The nanobody covers a patch of helices and adjoining loops on methylphosphotriester-DNA-protein-cysteine S-methyltransferase from Actinomycetes, a surface that mixes charged side chains with exposed nonpolar ones. All structures and outcomes here are computed, and none comes from an assay.

Target sequence: MNRDDLVRLRRARDRMDREYAEPLDIDALARTALMSPGHFQRSFRAAYGETPYAYLMTRRIERAKALLRRGDLTVTEVCLAVGCTSLGSFSSRFTELVGETPSAYRARPHESGAAIPACVAKRLTRPSRHRIRTAEPDEAP

Starting nanobody: QLQLVESGGGLVQAGGSMRLSCAASRNVEKYVVGWHRQAPGKQRELVAKILKSLPEYADSVKGRFTISRDNTKNTVYLQMNSLKVEDTAVYYCAAFDVVTLEQYWGQGTQVTVSS

Numbering is sequential along each chain, not by an antibody scheme. In the binder's CDR1, Lys30 forms a salt bridge with target Glu22. In CDR2, Lys49 pairs with target Glu77, while Leu51, Lys52 and Leu54 gather around target Leu80. In CDR3, Phe96 lies against target Arg70, Val98 against Leu67 and Ala81, and Val99 against Tyr20. Each step is made from, and ranked against, the best design so far, called the incumbent.

Step 1. Here is the call for Val99 to Glu with Leu101 to Glu, both in CDR3: predicted binding is up. Leu101 only grazes the target, whereas Glu101 forms salt bridges with target Arg63 and Arg70. Glu99 keeps valine's contacts and adds a hydrogen bond to target Tyr20. The pose shifts, and binder Val98 trades its contact with target Leu67 for a backbone hydrogen bond to Arg63. An acid suits the arginines, but this step cannot divide the credit. Both changes carry forward.

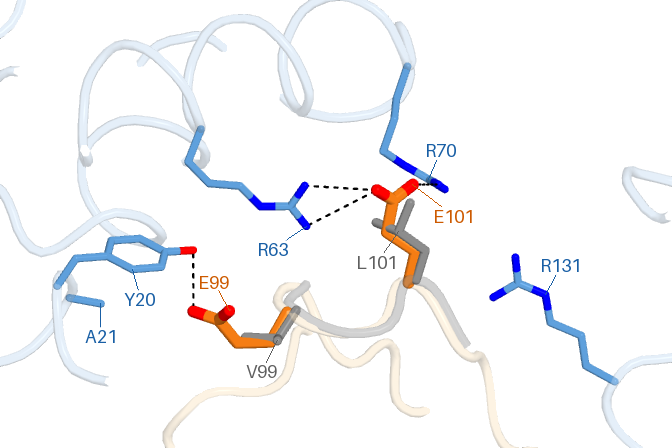
Val99 to Glu and Leu101 to Glu, with old side chains gray, new ones orange, and target residues including Tyr20, Arg63 and Arg70 blue. Only one of the repeated predictions is pictured each time, with dashes for its possible hydrogen bonds; the text follows the consensus of the predictions, so the two can differ.

Step 2. If the binder takes on Val98 to Pro, its engagement is predicted to be enhanced. Proline keeps the contacts with target Arg63 and Ala81 and reaches Leu67 as the pose adjusts, while binder Glu101 settles against Arg63. The ring may both fit this nonpolar spot and stiffen CDR3. Pro98 joins the incumbent.

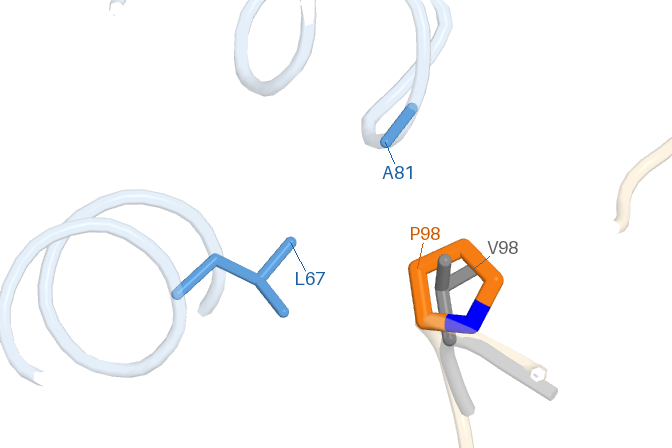
Val98 to Pro beside target Leu67 and Ala81.

Step 3. For predicted binding, Glu56 to Gln in CDR2 is very harmful. Glu56 sits near the like charge of target Glu77. Gln56, in a shifted pose, only brushes Thr74 and Glu77. Removing a repulsion would ordinarily help, so the contacts do not explain the loss. Glu56 stays.

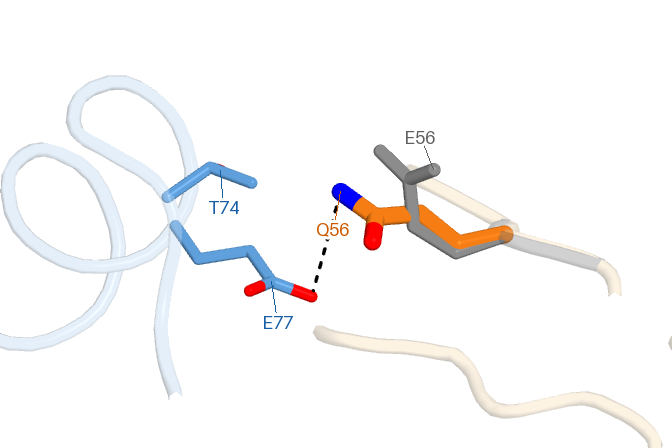
Glu56 to Gln beside target Thr74 and Glu77.

Step 4. Expected effect on affinity, Leu51 to Asn with Phe96 to Tyr: strongly detrimental. In the incumbent, Leu51 rests on target Glu77, Leu80 and Ala81, and Phe96 on Arg70. The variant cannot be placed reliably. Both changes add polarity at packing positions, and either could be responsible. Neither is kept.

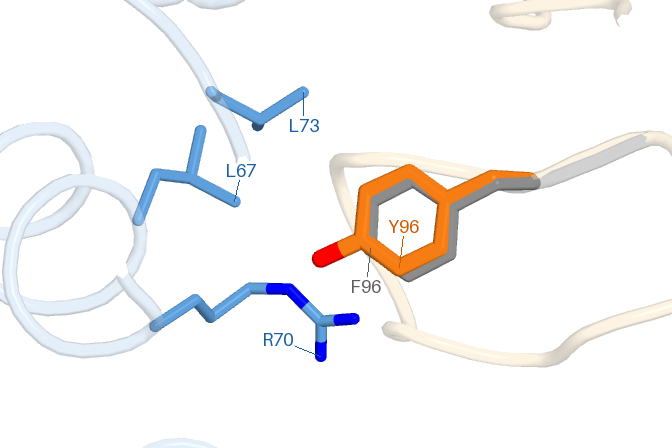
Phe96 to Tyr with target Leu67, Arg70 and Leu73.

Step 5. The Leu51 to Thr change severely compromises predicted affinity. No dependable pose emerges, and here the loss belongs to position 51 alone. Threonine is probably too short and polar to cover target Leu80 and Ala81 as leucine does. Leu51 stays.

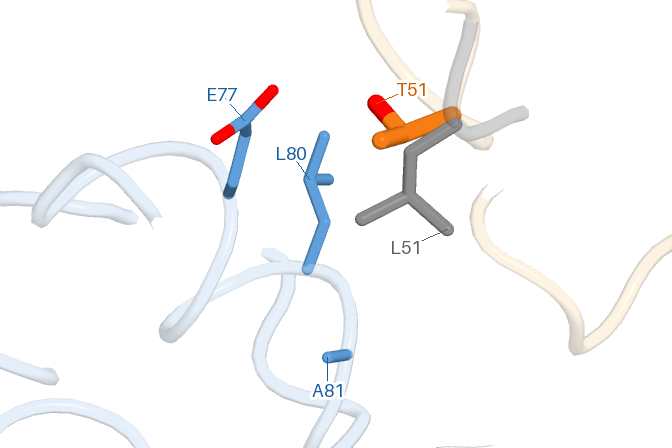
Leu51 to Thr with target Glu77, Leu80 and Ala81.

Step 6. The call for Glu56 to Tyr with Glu99 to Gln: predicted binding is sharply down. One change puts a bulky ring at the position near target Glu77. The other neutralizes a residue that has a backbone hydrogen bond to target Arg63, a bond glutamine could in principle keep. With the new pose uncertain, the cause remains open, and the incumbent stands.

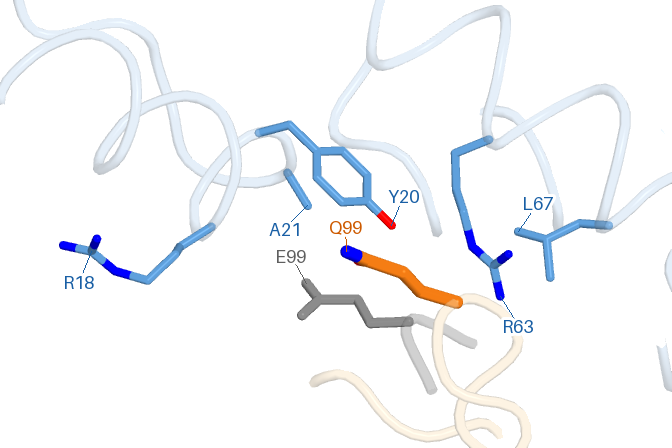
Glu99 to Gln with target Tyr20, Ala21 and Arg63.

Step 7. If CDR3 takes on Pro98 to Asp and Gln103 to Arg, engagement is expected to be badly impaired. Pro98 lies on target Leu67 and Ala81, Gln103 has no lasting contact, and the variant finds no convincing placement. A charge on that nonpolar spot could be costly, but the two effects cannot be separated. Both changes are dropped.

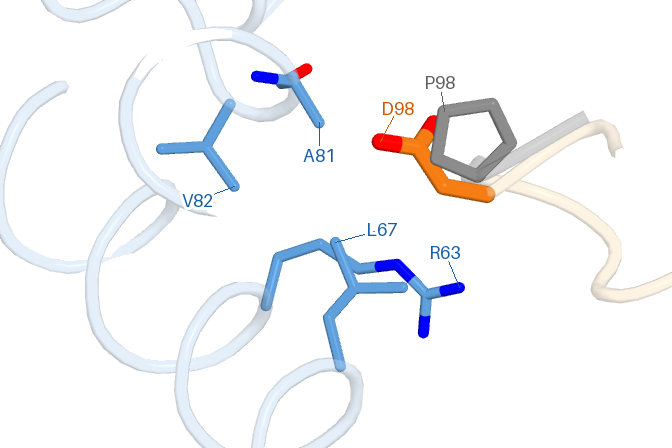
Pro98 to Asp with target Arg63, Leu67 and Ala81.

Step 8. For modelled binding, Leu51 to Val with Leu101's successor changed too, Glu101 to Trp, is very harmful. The complex is too uncertain to read. Valine has less reach toward target Leu80 and Ala81, and tryptophan cannot form salt bridges with Arg63 and Arg70, so either might account for the loss. The incumbent holds.

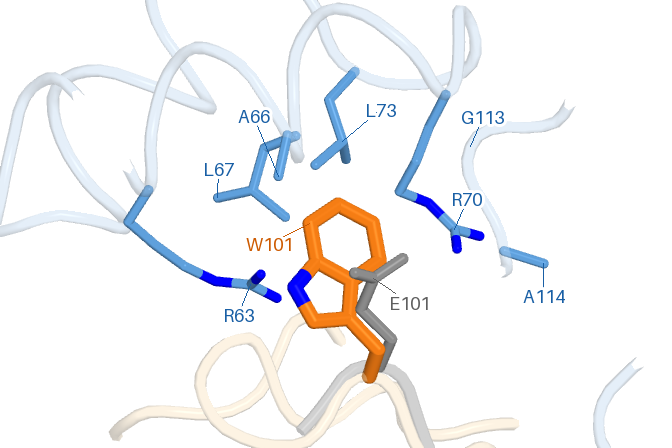
Glu101 to Trp with target Arg63, Leu67 and Arg70.

Step 9. Expected effect on affinity, Pro98 to Gln: strongly detrimental. There is no trustworthy pose to inspect. A flexible, polar side chain presumably gives up both proline's compact fit on target Leu67 and Ala81 and its restraint on the loop. Pro98 stays.

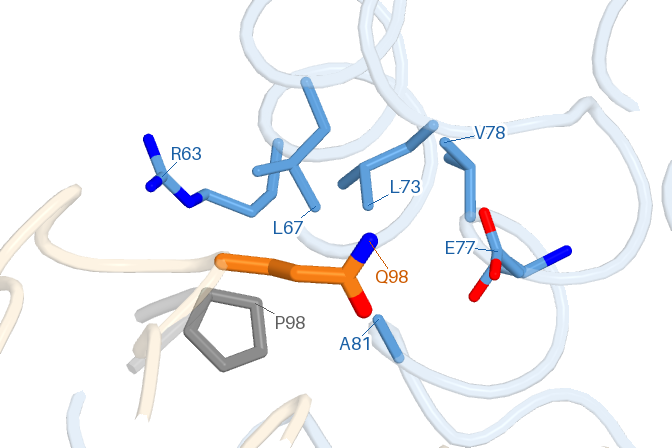
Pro98 to Gln with target Arg63, Leu67 and Ala81.

Step 10. The Glu101 to Ala change severely compromises predicted affinity. The binder no longer has a well-defined placement. A methyl group cannot pair with target Arg63 or Arg70, and since this change comes alone, it suggests that those salt bridges anchor CDR3. Glu101 is retained.

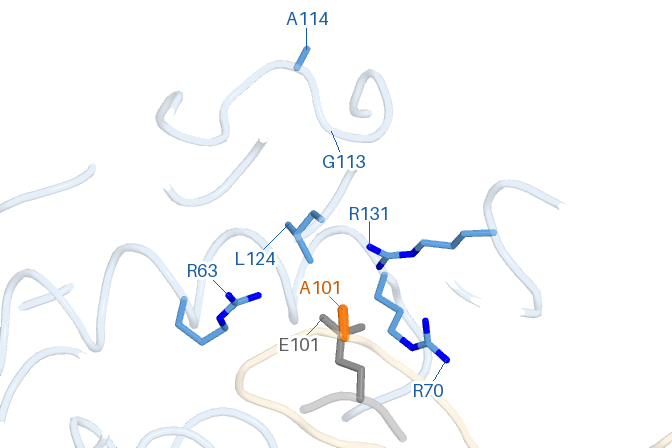
Glu101 to Ala with target Arg63 and Arg70.

Step 11. The call for Val32 to Tyr in CDR1: predicted binding is far down. Val32 makes only glancing contact with target Leu73, and the variant yields no reliable pose. The much larger ring may crowd the interface or disturb the binder's own loops. Val32 stays.

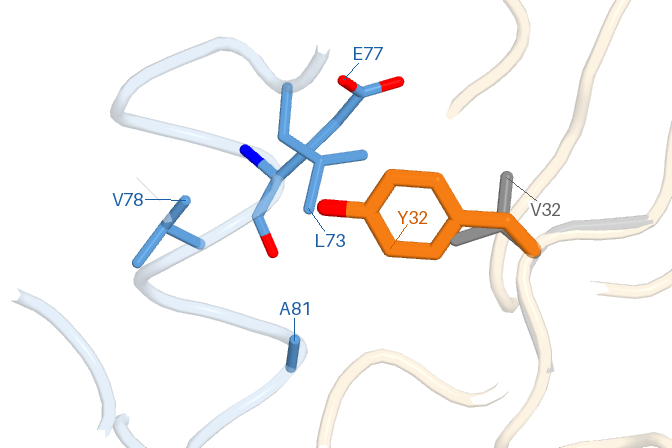
Val32 to Tyr with target Leu73, Glu77 and Ala81.

Step 12. If the binder takes on Glu56 to Asn, its engagement is predicted to be enhanced. The like charge near target Glu77 disappears, Asn56 lightly touches Thr74 and Glu77, and in the shifted pose binder Phe96 gains packing against target Leu67. Charge relief cannot be the whole reason, since glutamine offers it too and ranks far lower. The shorter amide may simply be easier to accommodate. Asn56 carries forward.

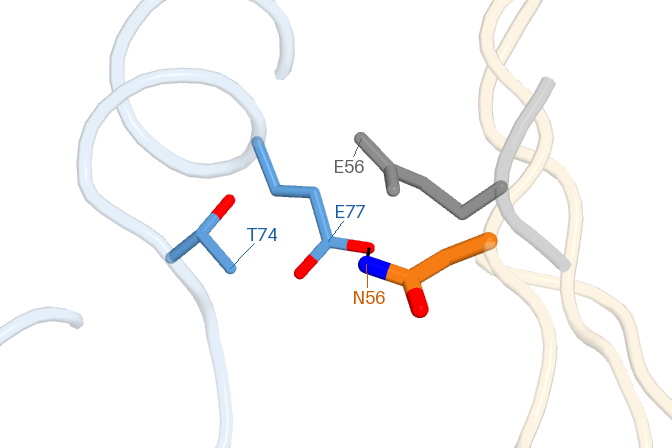
Glu56 to Asn beside target Thr74 and Glu77.

Step 13. For predicted binding, Leu54 to His in CDR2 is essentially inconsequential. Leucine lies against target Thr76, Glu77 and Leu80, and histidine keeps Thr76 and Leu80. The pose moves, and binder Phe96 loses its contact with target Leu67. The ring apparently covers enough of the same surface, but without a gain the incumbent keeps Leu54.

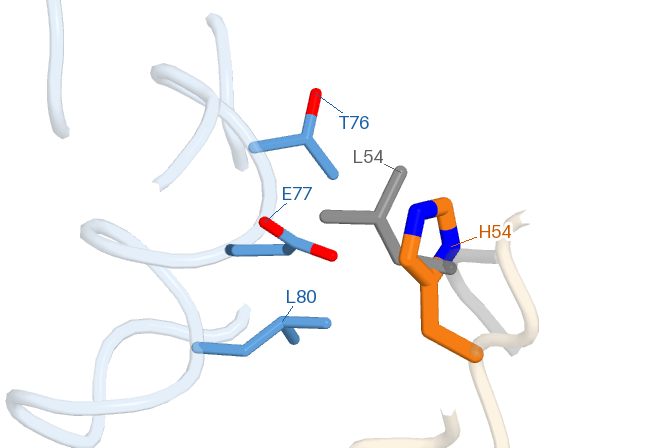
Leu54 to His with target Thr76, Glu77 and Leu80.

Step 14. Expected effect on affinity, Glu99 to Ile: beneficial. Glu99 rests on target Tyr20 and has a backbone hydrogen bond to Arg63. Ile99 gives up that bond but covers both Tyr20 and Ala21, and in the adjusted pose binder Lys30 regains its salt bridge with target Glu22. A branched hydrocarbon seems to suit the ring and methyl group of this target loop better than an acid does. Ile99 joins the incumbent.

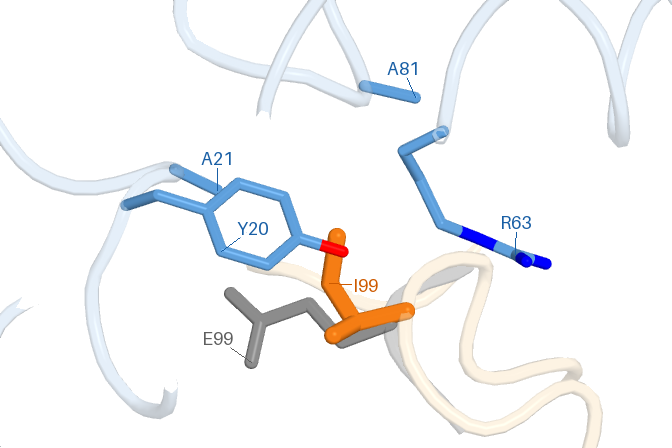
Glu99 to Ile with target Tyr20, Ala21 and Arg63.

Step 15. The Ile99 to Phe change compromises predicted affinity. Phenylalanine keeps target Tyr20, reaches Arg18 and restores the backbone hydrogen bond to Arg63, but loses Ala21 as the binder shifts. A close fit over Tyr20 and Ala21 appears to matter more than extra bulk or that bond. Ile99 stays.

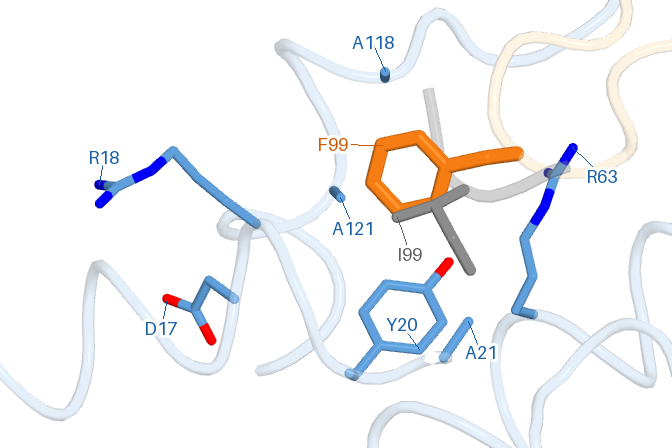
Ile99 to Phe with target Arg18, Tyr20, Ala21 and Arg63.

Step 16. The call for Glu101 to Leu, a return to the starting residue: predicted binding is down. The salt bridges give way to faint contact with target Arg63, Leu67 and Arg70. The pose moves, and binder Pro98 loses its backbone hydrogen bond to Arg63. Leucine is close to glutamate in size, so together with alanine it points to charge as the important property. Glu101 stays.

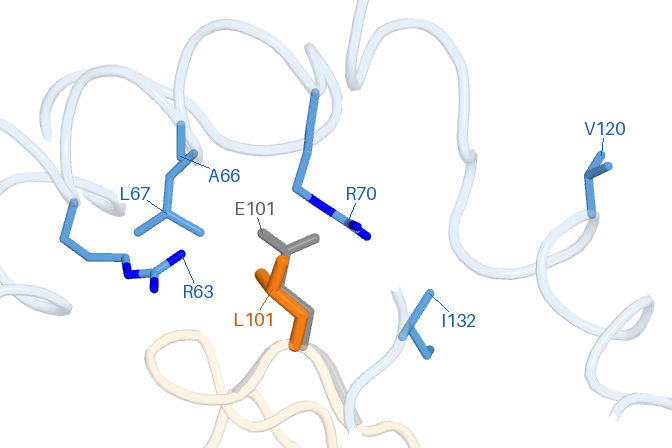
Glu101 to Leu with target Arg63, Leu67 and Arg70.

Step 17. If the binder takes on Gln103 to Arg alone, engagement is expected to be badly impaired. Gln103 has no steady partner and the variant has no reliable pose, so contacts give no explanation. Repulsion from target arginines such as Arg70 is one possibility. The result also means that the loss in step 7 cannot be pinned on Asp98. Gln103 stays.

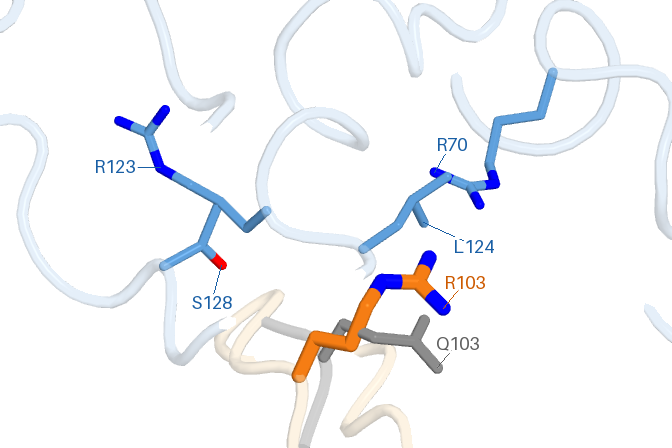
Gln103 to Arg with target Arg70, Arg123 and Leu124.

The best design in the series is the incumbent from step 14, which differs from the start by Glu56 to Asn, Val98 to Pro, Val99 to Ile and Leu101 to Glu. Its predicted binding ranks far above the start's, and its interface is modelled with confidence.

Final nanobody: QLQLVESGGGLVQAGGSMRLSCAASRNVEKYVVGWHRQAPGKQRELVAKILKSLPNYADSVKGRFTISRDNTKNTVYLQMNSLKVEDTAVYYCAAFDPITEEQYWGQGTQVTVSS

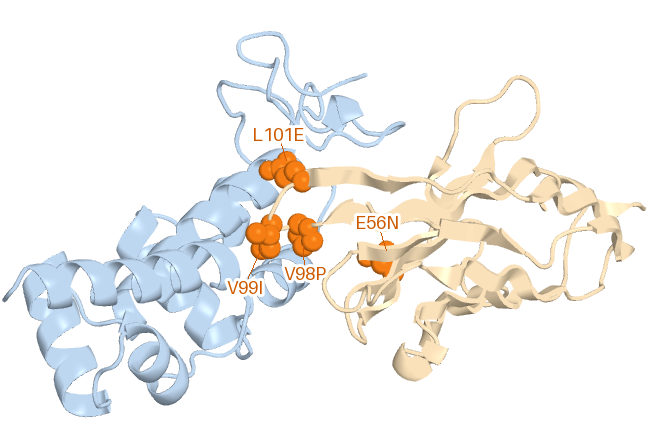
The whole final complex, with the target pale blue, the binder pale orange, and side chains that differ from the start as orange spheres.

Against this target, the predictions favor a CDR3 with an acid at 101 to pair with target Arg63 and Arg70, proline at 98 over Leu67 and Ala81, and a medium, branched hydrophobe such as isoleucine at 99 over Tyr20 and Ala21. In CDR2 they favor leucine at 51 against target Glu77, Leu80 and Ala81, and a short, neutral asparagine at 56, while 54 accepts leucine or histidine. Binder Lys30 and Lys49 supply salt bridges, and Lys52 and Phe96 add packing, though none is varied alone.

The predictions disfavor removing the charge at binder position 101, threonine at 51, glutamine at 56 or 98, and phenylalanine in place of Ile99. They also disfavor tyrosine at 32 and arginine at 103, so even positions with little target contact are not free to take on bulk or charge.